The surface this binder covers is a mixed patch. Its middle is a helix end and the loop after it, H67, Y68, D69 and I70, where aromatic, acidic and greasy side chains sit close together. S73 and Q76 lie to one side, and R78 and a strand, I92, I93 and K94, to the other. R22 stands apart in its own loop. The target is an HNH endonuclease from Enterobacteriaceae, possibly one domain of it.

Target: MREYHGEKRYKDYLLKRYSISREGHLMKDTHGEVYRIRPKKEGRDYYFVDGVTDLKIDALKFAVLYHYDIWDSVHQLRLKDGDPGNLRATNIIKGKCR

The binder is an antibody Fv, a heavy and a light variable domain, with each chain numbered straight through from its first residue. No binding experiment stands behind what follows: structures and outcomes alike are a prediction model's output.

Starting antibody, the first incumbent: VH: QVQLQESGPGLVKPSETLSLTCTVSGGSISDGLAQWGWIRQPPGKGLEWIGSISGSGSTNYNPSLKSRVTISVDTSKNQFSLKMNSMTAADTAVYYCARAILISDDDDDDPVYMAIDYWGQGTLVTVSS VL: QSALTQPPSVSGAPGQRVAISCTGSSANIGDSEDVHWYQQLPRTAPKLLIYGSSNRASGVPDRFSGSQSGTSASLVITGLQPEDEADYFCQSRDYNRLYWVFGTGTKVTVL

A model of the two together, with the target as the first chain:
């Protein structure tokens, strides 16, 4: 499964198809029909798969892109409560690694 | 200490293109937590965001200006630039470059915020024939 | 583009308390607790005063405080000093991911 490379064009593609609700839910927009996607956890990683590209997308990386338009320096950040179902800006913190 | 310095002409003729450059010192334009922006302030009026660019070249523009604005970055010179076409008298303003960056307190578990932490001194651009 | 609404001016005598409101529009997502405040002293560039609605930037005196409730934010200056005479701007994000949506600005006058 391929990971997203962070190209500007692909970032614009993601922002057109996906959003984050006020509750921090990852949402998919298909021509005005919006529904929730729940990222999966694999070890330390949280991801979802884009159905058109079949690429594996890091959920935290998307959340940081969505909230702050930053893609390349997510390694300094983490989810405060560790719940990929909560992608609120307030759940994104500067993290101490274990 | 990050410092930003605008450079460019102070006078532009109507219908011509404004070109400004911001030189960054004391920090890297490639900082992955930073966005680099242009903001303007007409004399005696408020602040208007023009657009921003990341160190990797990703841009975001004010929709009301988007059709005539281009922002670019030159990482080798540690600079970013503004081009604004079709200038009119309404575009007379002080133009600032600025850095927005993810900020937090020093404590663990503090949230991050995207805020403008450094501004250039500003350069007045007058549009007059 | 919508701006955040601020009163045009407020005033107070030295030592008094003044408050500045900042109200988002219906097209805004100003309830994200992401309101920042900038101080612009006369003939100078703005500088960051408060970030994240309530956090003071480095070097900002504790007489400045910020808060947010819903889509409205407030900047409070206690113990007003003559050097606080300046323009104050709030800033937030809206639904179009315009990270840098500014308020209309408030002039603080010290009597």
């Amino acid at each position: 499964m391929r990971e997203y490379h962070g190209e500007k064009r692909y970032k614009d593609y993601l922002l057109k198809r996906y959003s984050i609700s006020r509750e921090g839910h990852l949402m998919k927009d298909t021509h005005g029909e919006v529904y929730r996607i729940r990222p999966k956890k694999e070890g330390r990683d949280y991801y979802f798969v884009d159905g058109v590209t079949d690429l594996k997308i890091d959920a935290l990386k998307f959340a940081v892109l969505y909230h702050y338009d930053i893609w390349d320096s997510v390694h300094q950040l983490r989810l405060k409560d560790g719940d990929p179902g909560n992608l609120r800006a307030t759940n994104i913190i500067k993290g101490k690694c274990r | 200490q990050v410092q930003l310095q605008e450079s460019g002409p102070g006078l532009v003729k109507p219908s011509e293109t404004l070109s400004l450059t911001c030189t960054v010192s004391g920090g890297s334009i490639s900082d992955g937590l930073a966005q680099w922006g242009w903001i303007r302030q007409p004399p005696g009026k408020g602040l208007e965001w023009i657009g921003s660019i990341s160190g990797s070249g990703s841009t975001n523009y004010n929709p009301s200006l988007k059709s005539r604005v281009t922002i670019s970055v030159d990482t080798s010179k540690n600079q970013f630039s503004l081009k604004m076409n079709s200038m009119t008298a309404a575009d007379t303003a002080v133009y600032y470059c600025a850095r927005a960056i993810l900020i937090s307190d020093d404590d663990d578990d503090d949230p991050v915020y995207m805020a403008i932490d450094y501004w250039g001194q500003g350069t007045l651009v007058t549009v007059s024939s | 583009q919508s701006a955040l609404t601020q009163p045009p001016s407020v005033s107070g005598a030295p030592g008094q308390r003044v408050a500045i409101s900042c109200t988002g529009s219906s097209a805004n997502i100003g309830d994200s607790e992401d309101v920042h405040w900038y101080q612009q002293l006369p003939r100078t560039a703005p500088k960051l005063l408060i970030y994240g609605s309530s956090n003071r930037a480095s070097g900002v005196p504790d007489r400045f405080s910020g808060s947010q409730s819903g889509t409205s934010a407030s900047l409070v200056i206690t113990g007003l000093q003559p050097e606080d005479e300046a323009d104050y701007f709030c800033q937030s994000r809206d639904y179009n991911r315009l990270y840098w949506v500014f308020g209309t600005g408030t002039k603080v006058t010290v009597l």

Problem: Take the incumbent and make heavy L33M/S104A and light D31E. Following these substitutions, how does the candidate compare with the incumbent in its predicted binding to the target?

Solution: It is predicted to bind worse, so the incumbent stays. In the incumbent, heavy L33 (CDR-H1) rests against target S73 and Q76, heavy S104 (CDR-H3) grazes K94, and light D31 (CDR-L1) forms a salt bridge with R22. The model settles on no reliable placement for the candidate. All three changes are mild, and the contacts don't say which one hurts.

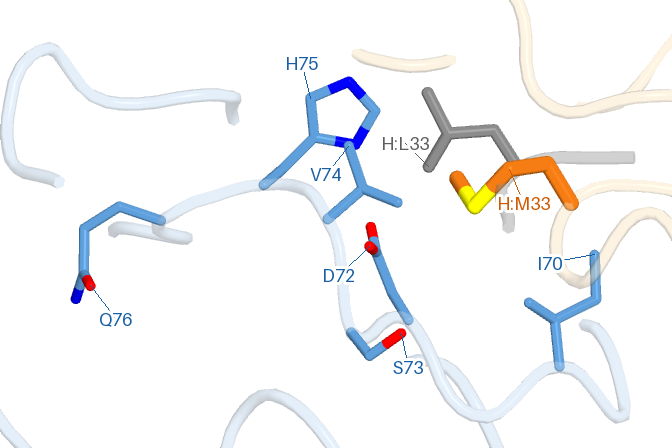
Heavy L33M near target I70, S73 and Q76, with the old side chain gray, the new one orange and the target's residues blue. Each close-up shows one of several predicted models, with close polar atoms joined by dashes; a bond that most other predictions lack is treated as absent in the text.

Problem: Will heavy D109I/P111N let the binder engage the target more strongly?

Solution: No, less strongly, by the model's estimate, and the incumbent is kept. Heavy D109 (CDR-H3) pairs with target R78 and touches I93, while its neighbour P111 only skims I92 and I93. The new pose is not trustworthy, but isoleucine carries no charge, so the salt bridge with R78 cannot survive. That probably contributes to the loss.

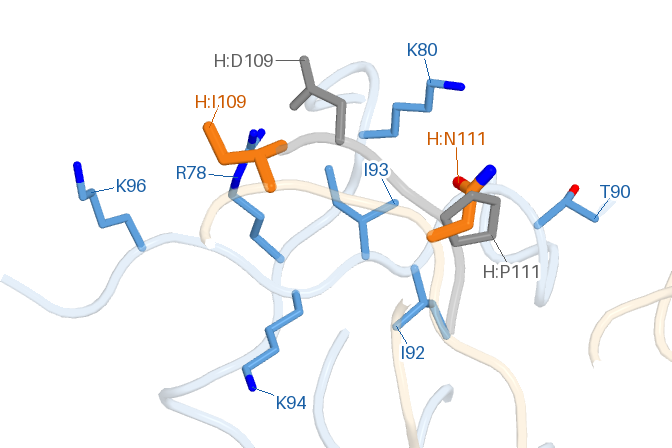
Heavy D109I and P111N beside target R78, I92, I93 and K94.

Problem: Does the heavy S58N/L102F/D109T variant represent an improvement in predicted binding to the target?

Solution: No, a predicted regression; the incumbent stands. Heavy S58 (CDR-H2) grazes target K8, K11 and D69, L102 (CDR-H3) lies against Y68 and I70, and D109 again holds R78. The candidate's own contacts can't be read with confidence. Threonine is as uncharged as isoleucine, so losing the pairing with R78 may again be part of the cost, though three changes are mixed here.

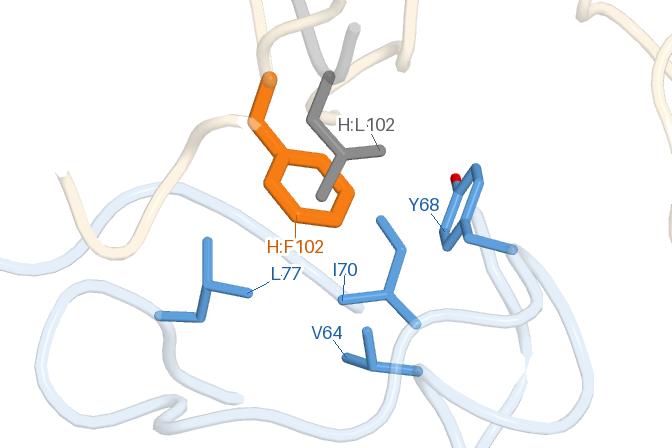
Heavy L102F against target Y68, I70 and L77.

Problem: If we make heavy S58T/D108Y, do we lose predicted affinity?

Solution: Yes, predicted affinity falls, and the incumbent is retained. Both original residues touch the target only lightly: heavy S58 near K8, K11 and D69, and heavy D108 (CDR-H3) near K96. No dependable pose shows what replaces them. One possible reason is that tyrosine removes a negative charge from beside a lysine.

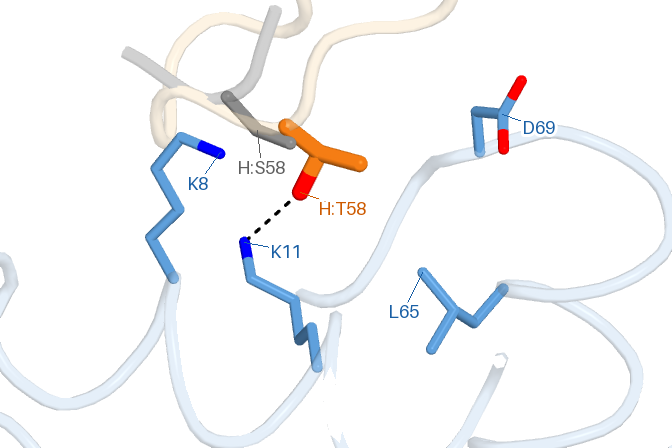
Heavy S58T with target K8, K11 and D69.

Problem: Following heavy Q35R, how does the candidate compare with the incumbent in its predicted binding to the target?

Solution: It is predicted to bind better and becomes the incumbent. Heavy Q35 (CDR-H1) has a side-chain hydrogen bond to the backbone of target D69. R35 keeps that bond, lies against D69 and adds a salt bridge with it. The backbone of heavy L102 also gains a hydrogen bond to K94. This substitution is alone, so the gain is its own, most likely because a positive side chain now meets an acid.

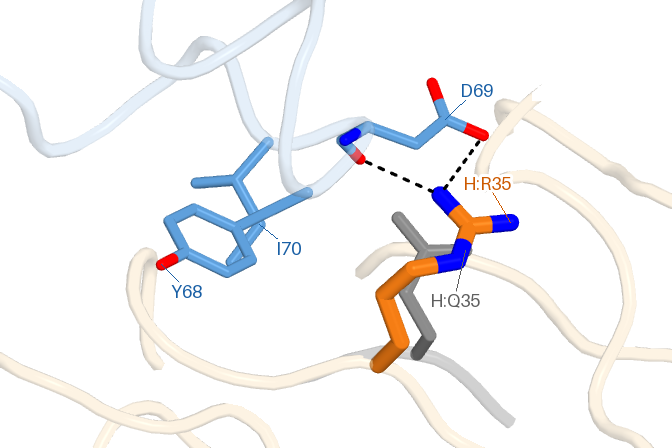
Heavy Q35R at target D69, with Y68 and I70 nearby.

Problem: Will heavy G32Y/R35Y/L102Y let the binder engage the target more strongly?

Solution: No, far less strongly, the model predicts, so R35 stays in the incumbent. Heavy G32 (CDR-H1) merely brushes target I70, D72 and S73; R35 holds D69; L102 covers Y68. The candidate has no pose worth reading. Tyrosine is neutral and can't form R35's salt bridge, a likely part of the damage, though the other two tyrosines may share it.

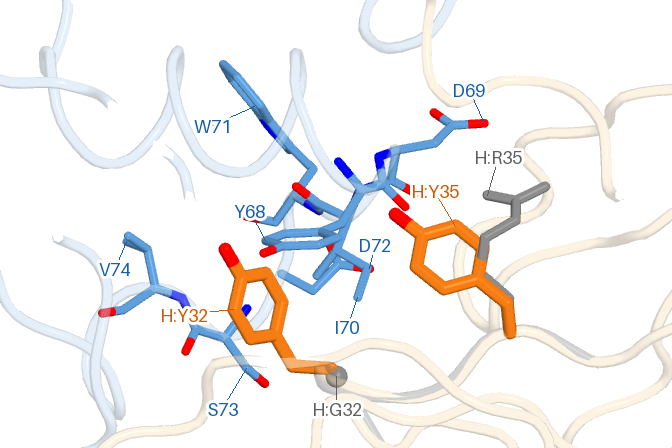
Heavy G32Y and R35Y, laid onto the earlier design's pose, near target D69, I70, D72 and S73.

Problem: Does the variant with heavy I101R and light L98R represent an improvement in predicted binding to the target?

Solution: Yes, a large predicted improvement, and the pair joins the incumbent. Light L98 (CDR-L3) already lies against target D69; R98 stays there and adds a salt bridge. Heavy I101 (CDR-H3) has no steady contact, and R101 ends up near K94, positive beside positive, while the L102 backbone bond to K94 disappears. The new charge pair at D69 is the likelier source of the gain, but the two changes aren't separated.

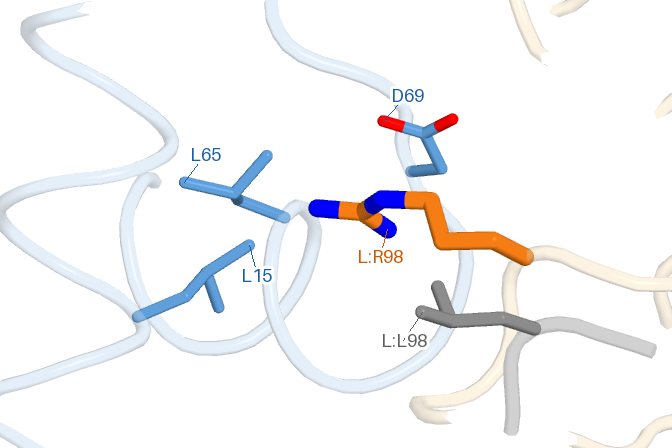
Light L98R at target D69, with L15 and L65 nearby.

Problem: If we make heavy S58E/V112I, do we lose predicted affinity?

Solution: Yes, predicted affinity falls; the incumbent is unchanged. Heavy E58 trades a hydrogen bond with target K11 for a salt bridge, which looks like a gain. Heavy V112 (CDR-H3), however, has backbone hydrogen bonds with Y68 and I92, and I112 has neither, although it still covers Y68, I92, I93 and K94 and adds L77. Isoleucine's extra bulk may disturb that close backbone fit.

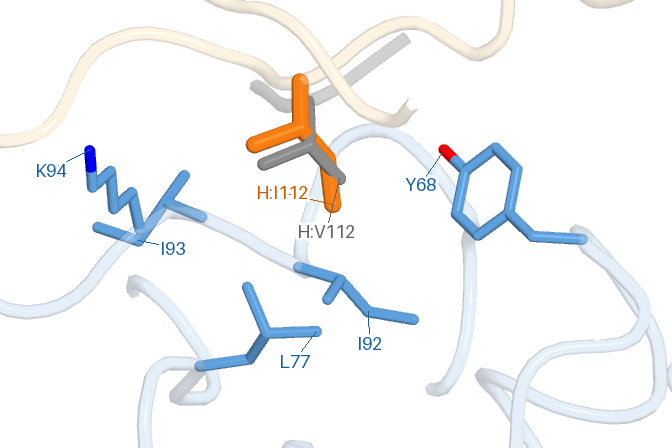
Heavy V112I over target Y68, L77, I92 and I93.

Problem: Following light D31A, how does the candidate compare with the incumbent in its predicted binding to the target?

Solution: It is predicted to bind comparably, and the incumbent keeps D31. In the current pose light D31 has no steady partner, and A31 only skims target R22. Elsewhere, light E33 meets T90 and light R98 reaches L15, while heavy L102 loses I70. With no salt bridge left to break here, removing the charge plausibly costs little.

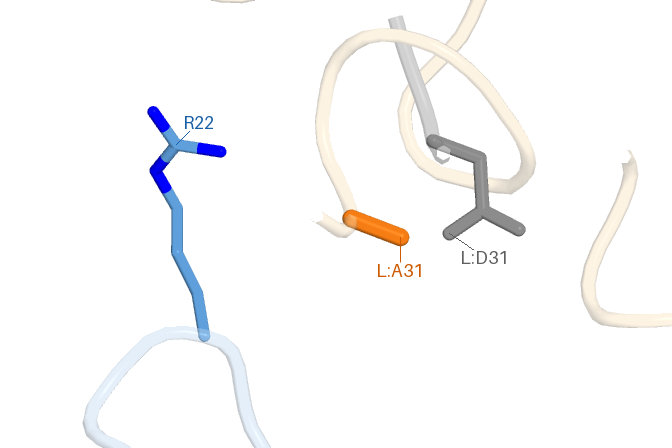
Light D31A near target R22.

Problem: Will heavy L33V/V112M with light R98Y let the binder engage the target more strongly?

Solution: No, less strongly, in the model's view, and the incumbent remains. The whole pose shifts. Heavy V33 leaves target Q76 for I70, D72 and V74. Heavy M112 loses V112's backbone bonds with Y68 and I92. Light Y98 bonds to the backbone of L65 and touches Y68 and D69, but being neutral it gives up the salt bridge with D69, which may well matter. Several new contacts, such as heavy S104 with K94, don't make up the difference.

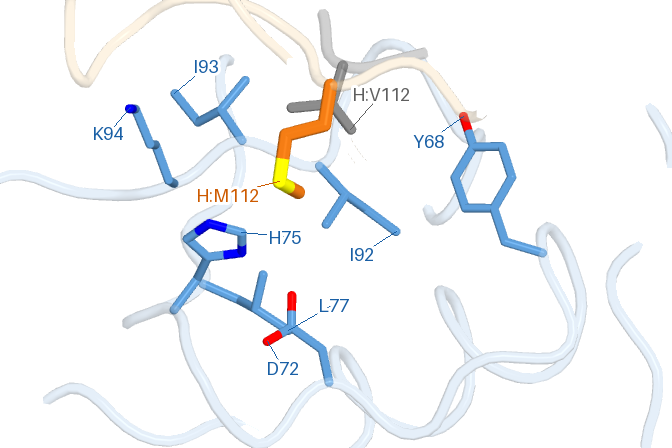
Heavy V112M with target H75, L77, I92, I93 and K94.

Problem: Does the heavy G32L/L33F variant represent an improvement in predicted binding to the target?

Solution: No, a predicted regression, so neither change is carried forward. On paper the contacts grow: L32 and F33 both press on target S73, F33 keeps Q76, and heavy D109 and D110 gain backbone bonds with K94. Meanwhile heavy V112 loses its backbone bond with I92 and its hold on I93. Two larger side chains may crowd this edge, but the contacts alone don't settle it.

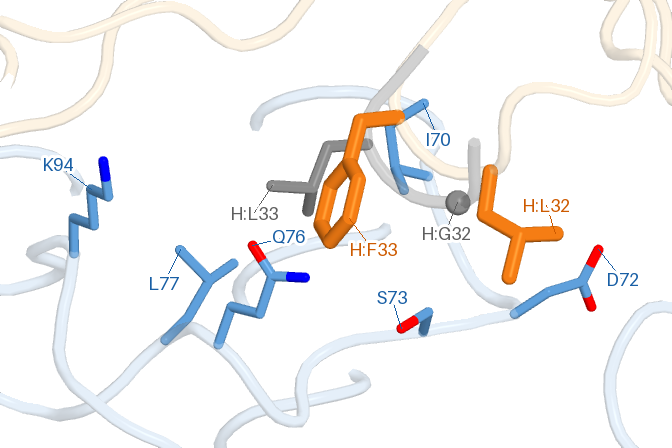
Heavy G32L and L33F near target S73, Q76 and L77.

Problem: If we make heavy S56K/L102A, do we lose predicted affinity?

Solution: Yes, predicted affinity falls heavily, and the incumbent holds. Heavy S56 (CDR-H2) has a hydrogen bond to target D72, whereas K56 just lies against it. Heavy L102 covers Y68 and I70, whereas A102 only grazes K94. Alanine is probably too small to cover that greasy patch, though K56 could also contribute.

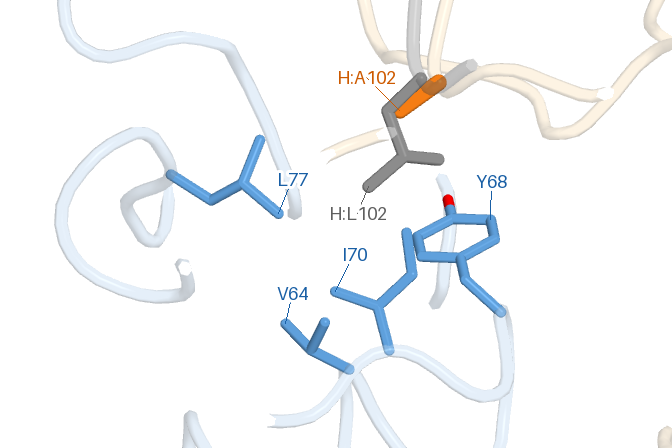
Heavy L102A beside target Y68 and I70.

Problem: Following light D31A/R93S/Y95P, how does the candidate compare with the incumbent in its predicted binding to the target?

Solution: It is predicted to bind better and takes over as the incumbent. Oddly, none of the three new side chains has a steady contact, and light R93 (CDR-L3) gives up its bond to the backbone of target H67 and its contact with Y68. Neighbours gain instead: light N96 bonds to the backbone of Y66, light R97 to H67, and heavy S58 to D69. The benefit seems indirect, and the contacts don't show which change brings it.

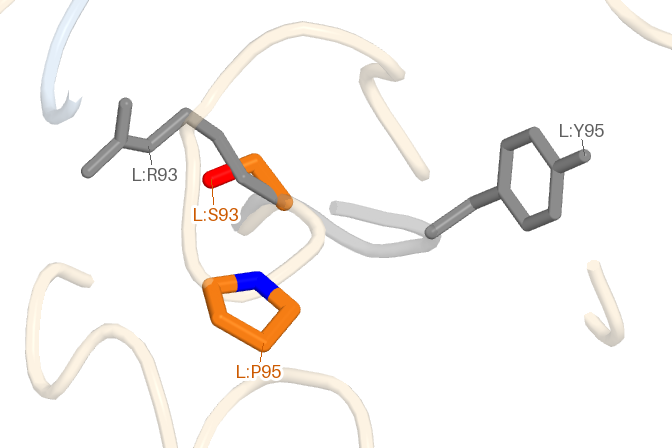
Light R93S and Y95P, with the old binder laid onto the new pose and no target residue close enough to draw.

Problem: Will heavy N60D with light R97S let the binder engage the target more strongly?

Solution: No, far less strongly, according to the prediction; N60 and R97 stay. Heavy N60 (CDR-H2) has a hydrogen bond to target D69, and D60 puts a second negative charge beside it. Light R97 bonds to H67 and lies on Y68, while S97 reaches nothing. Like charges and a shortened side chain both plausibly hurt, in unknown shares.

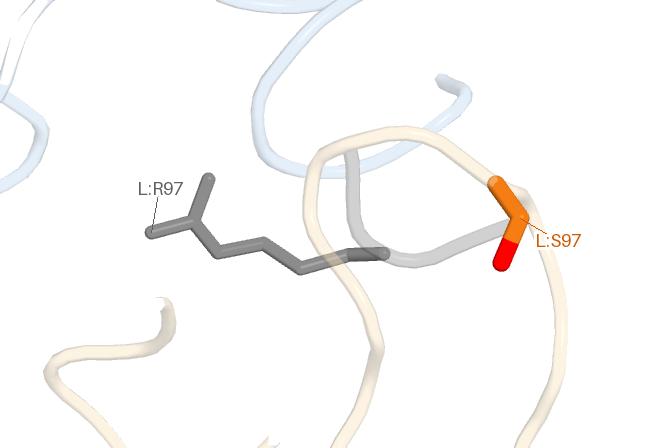
Light R97S, with the old binder laid onto the new pose and no target residue close enough to draw.

Problem: Does the variant with heavy L33F/T59Y and light R98I represent an improvement in predicted binding to the target?

Solution: No, a large predicted regression, and the incumbent stays. Heavy F33 still covers target S73 and L77, and heavy Y59 (CDR-H2) gains contact with K8. But light R98, which bonds to the backbone of L65 and Y66 and pairs with D69, becomes an isoleucine that touches nothing. The pose shifts, and heavy S58 loses D69. Losing R98's charge is a likely cause, though not an isolated one.

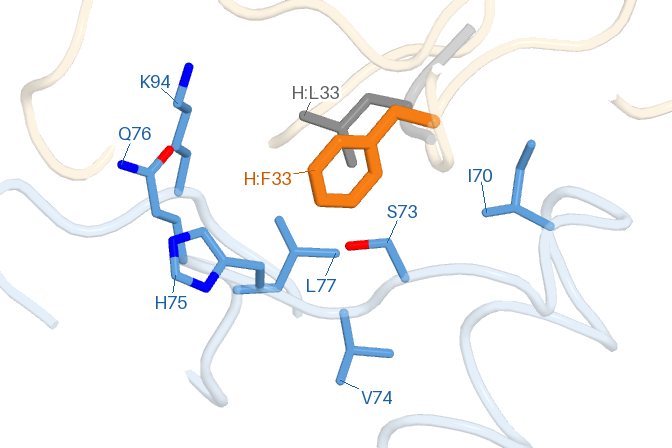
Heavy L33F near target S73, V74, H75 and L77.

The last incumbent is the best design overall, predicted to bind far better than the start. It carries heavy Q35R/I101R and light D31A/R93S/Y95P/L98R.

Best design: VH: QVQLQESGPGLVKPSETLSLTCTVSGGSISDGLARWGWIRQPPGKGLEWIGSISGSGSTNYNPSLKSRVTISVDTSKNQFSLKMNSMTAADTAVYYCARARLISDDDDDDPVYMAIDYWGQGTLVTVSS VL: QSALTQPPSVSGAPGQRVAISCTGSSANIGASEDVHWYQQLPRTAPKLLIYGSSNRASGVPDRFSGSQSGTSASLVITGLQPEDEADYFCQSSDPNRRYWVFGTGTKVTVL

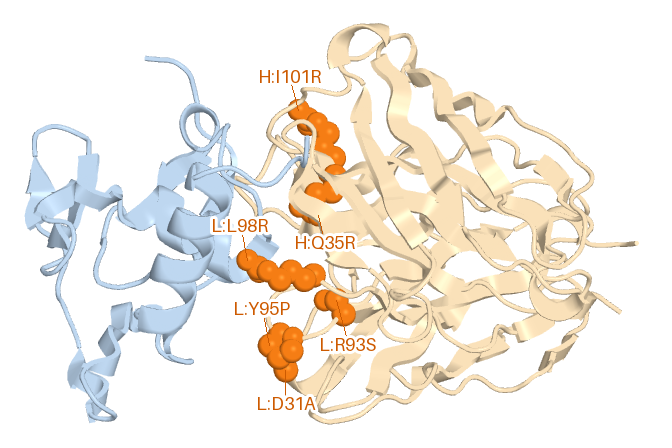
The whole complex, target pale blue and binder pale orange, with the side chains that differ from the start as orange spheres.

What the predictions favor is, above all, positive charge at target D69. Heavy R35 is the clearest case, tested alone; light R98 fits the same logic, since both neutral replacements came with losses. Heavy S58 and N60 add polar contacts to D69, and an acid at position 60 is best avoided. Heavy D109 should stay acidic to face R78. Heavy L102 suits the greasy patch at Y68, and V112 the strand at I92 and I93; every replacement tried at either position accompanied a loss, always alongside other changes. The same holds for heavy L33 beside S73 and Q76. Light R97 appears useful at H67 and Y68. Light position 31 tolerates alanine. Heavy R101, close to K94, remains unexplained: it arrived with a large gain, but nothing shows that it helps.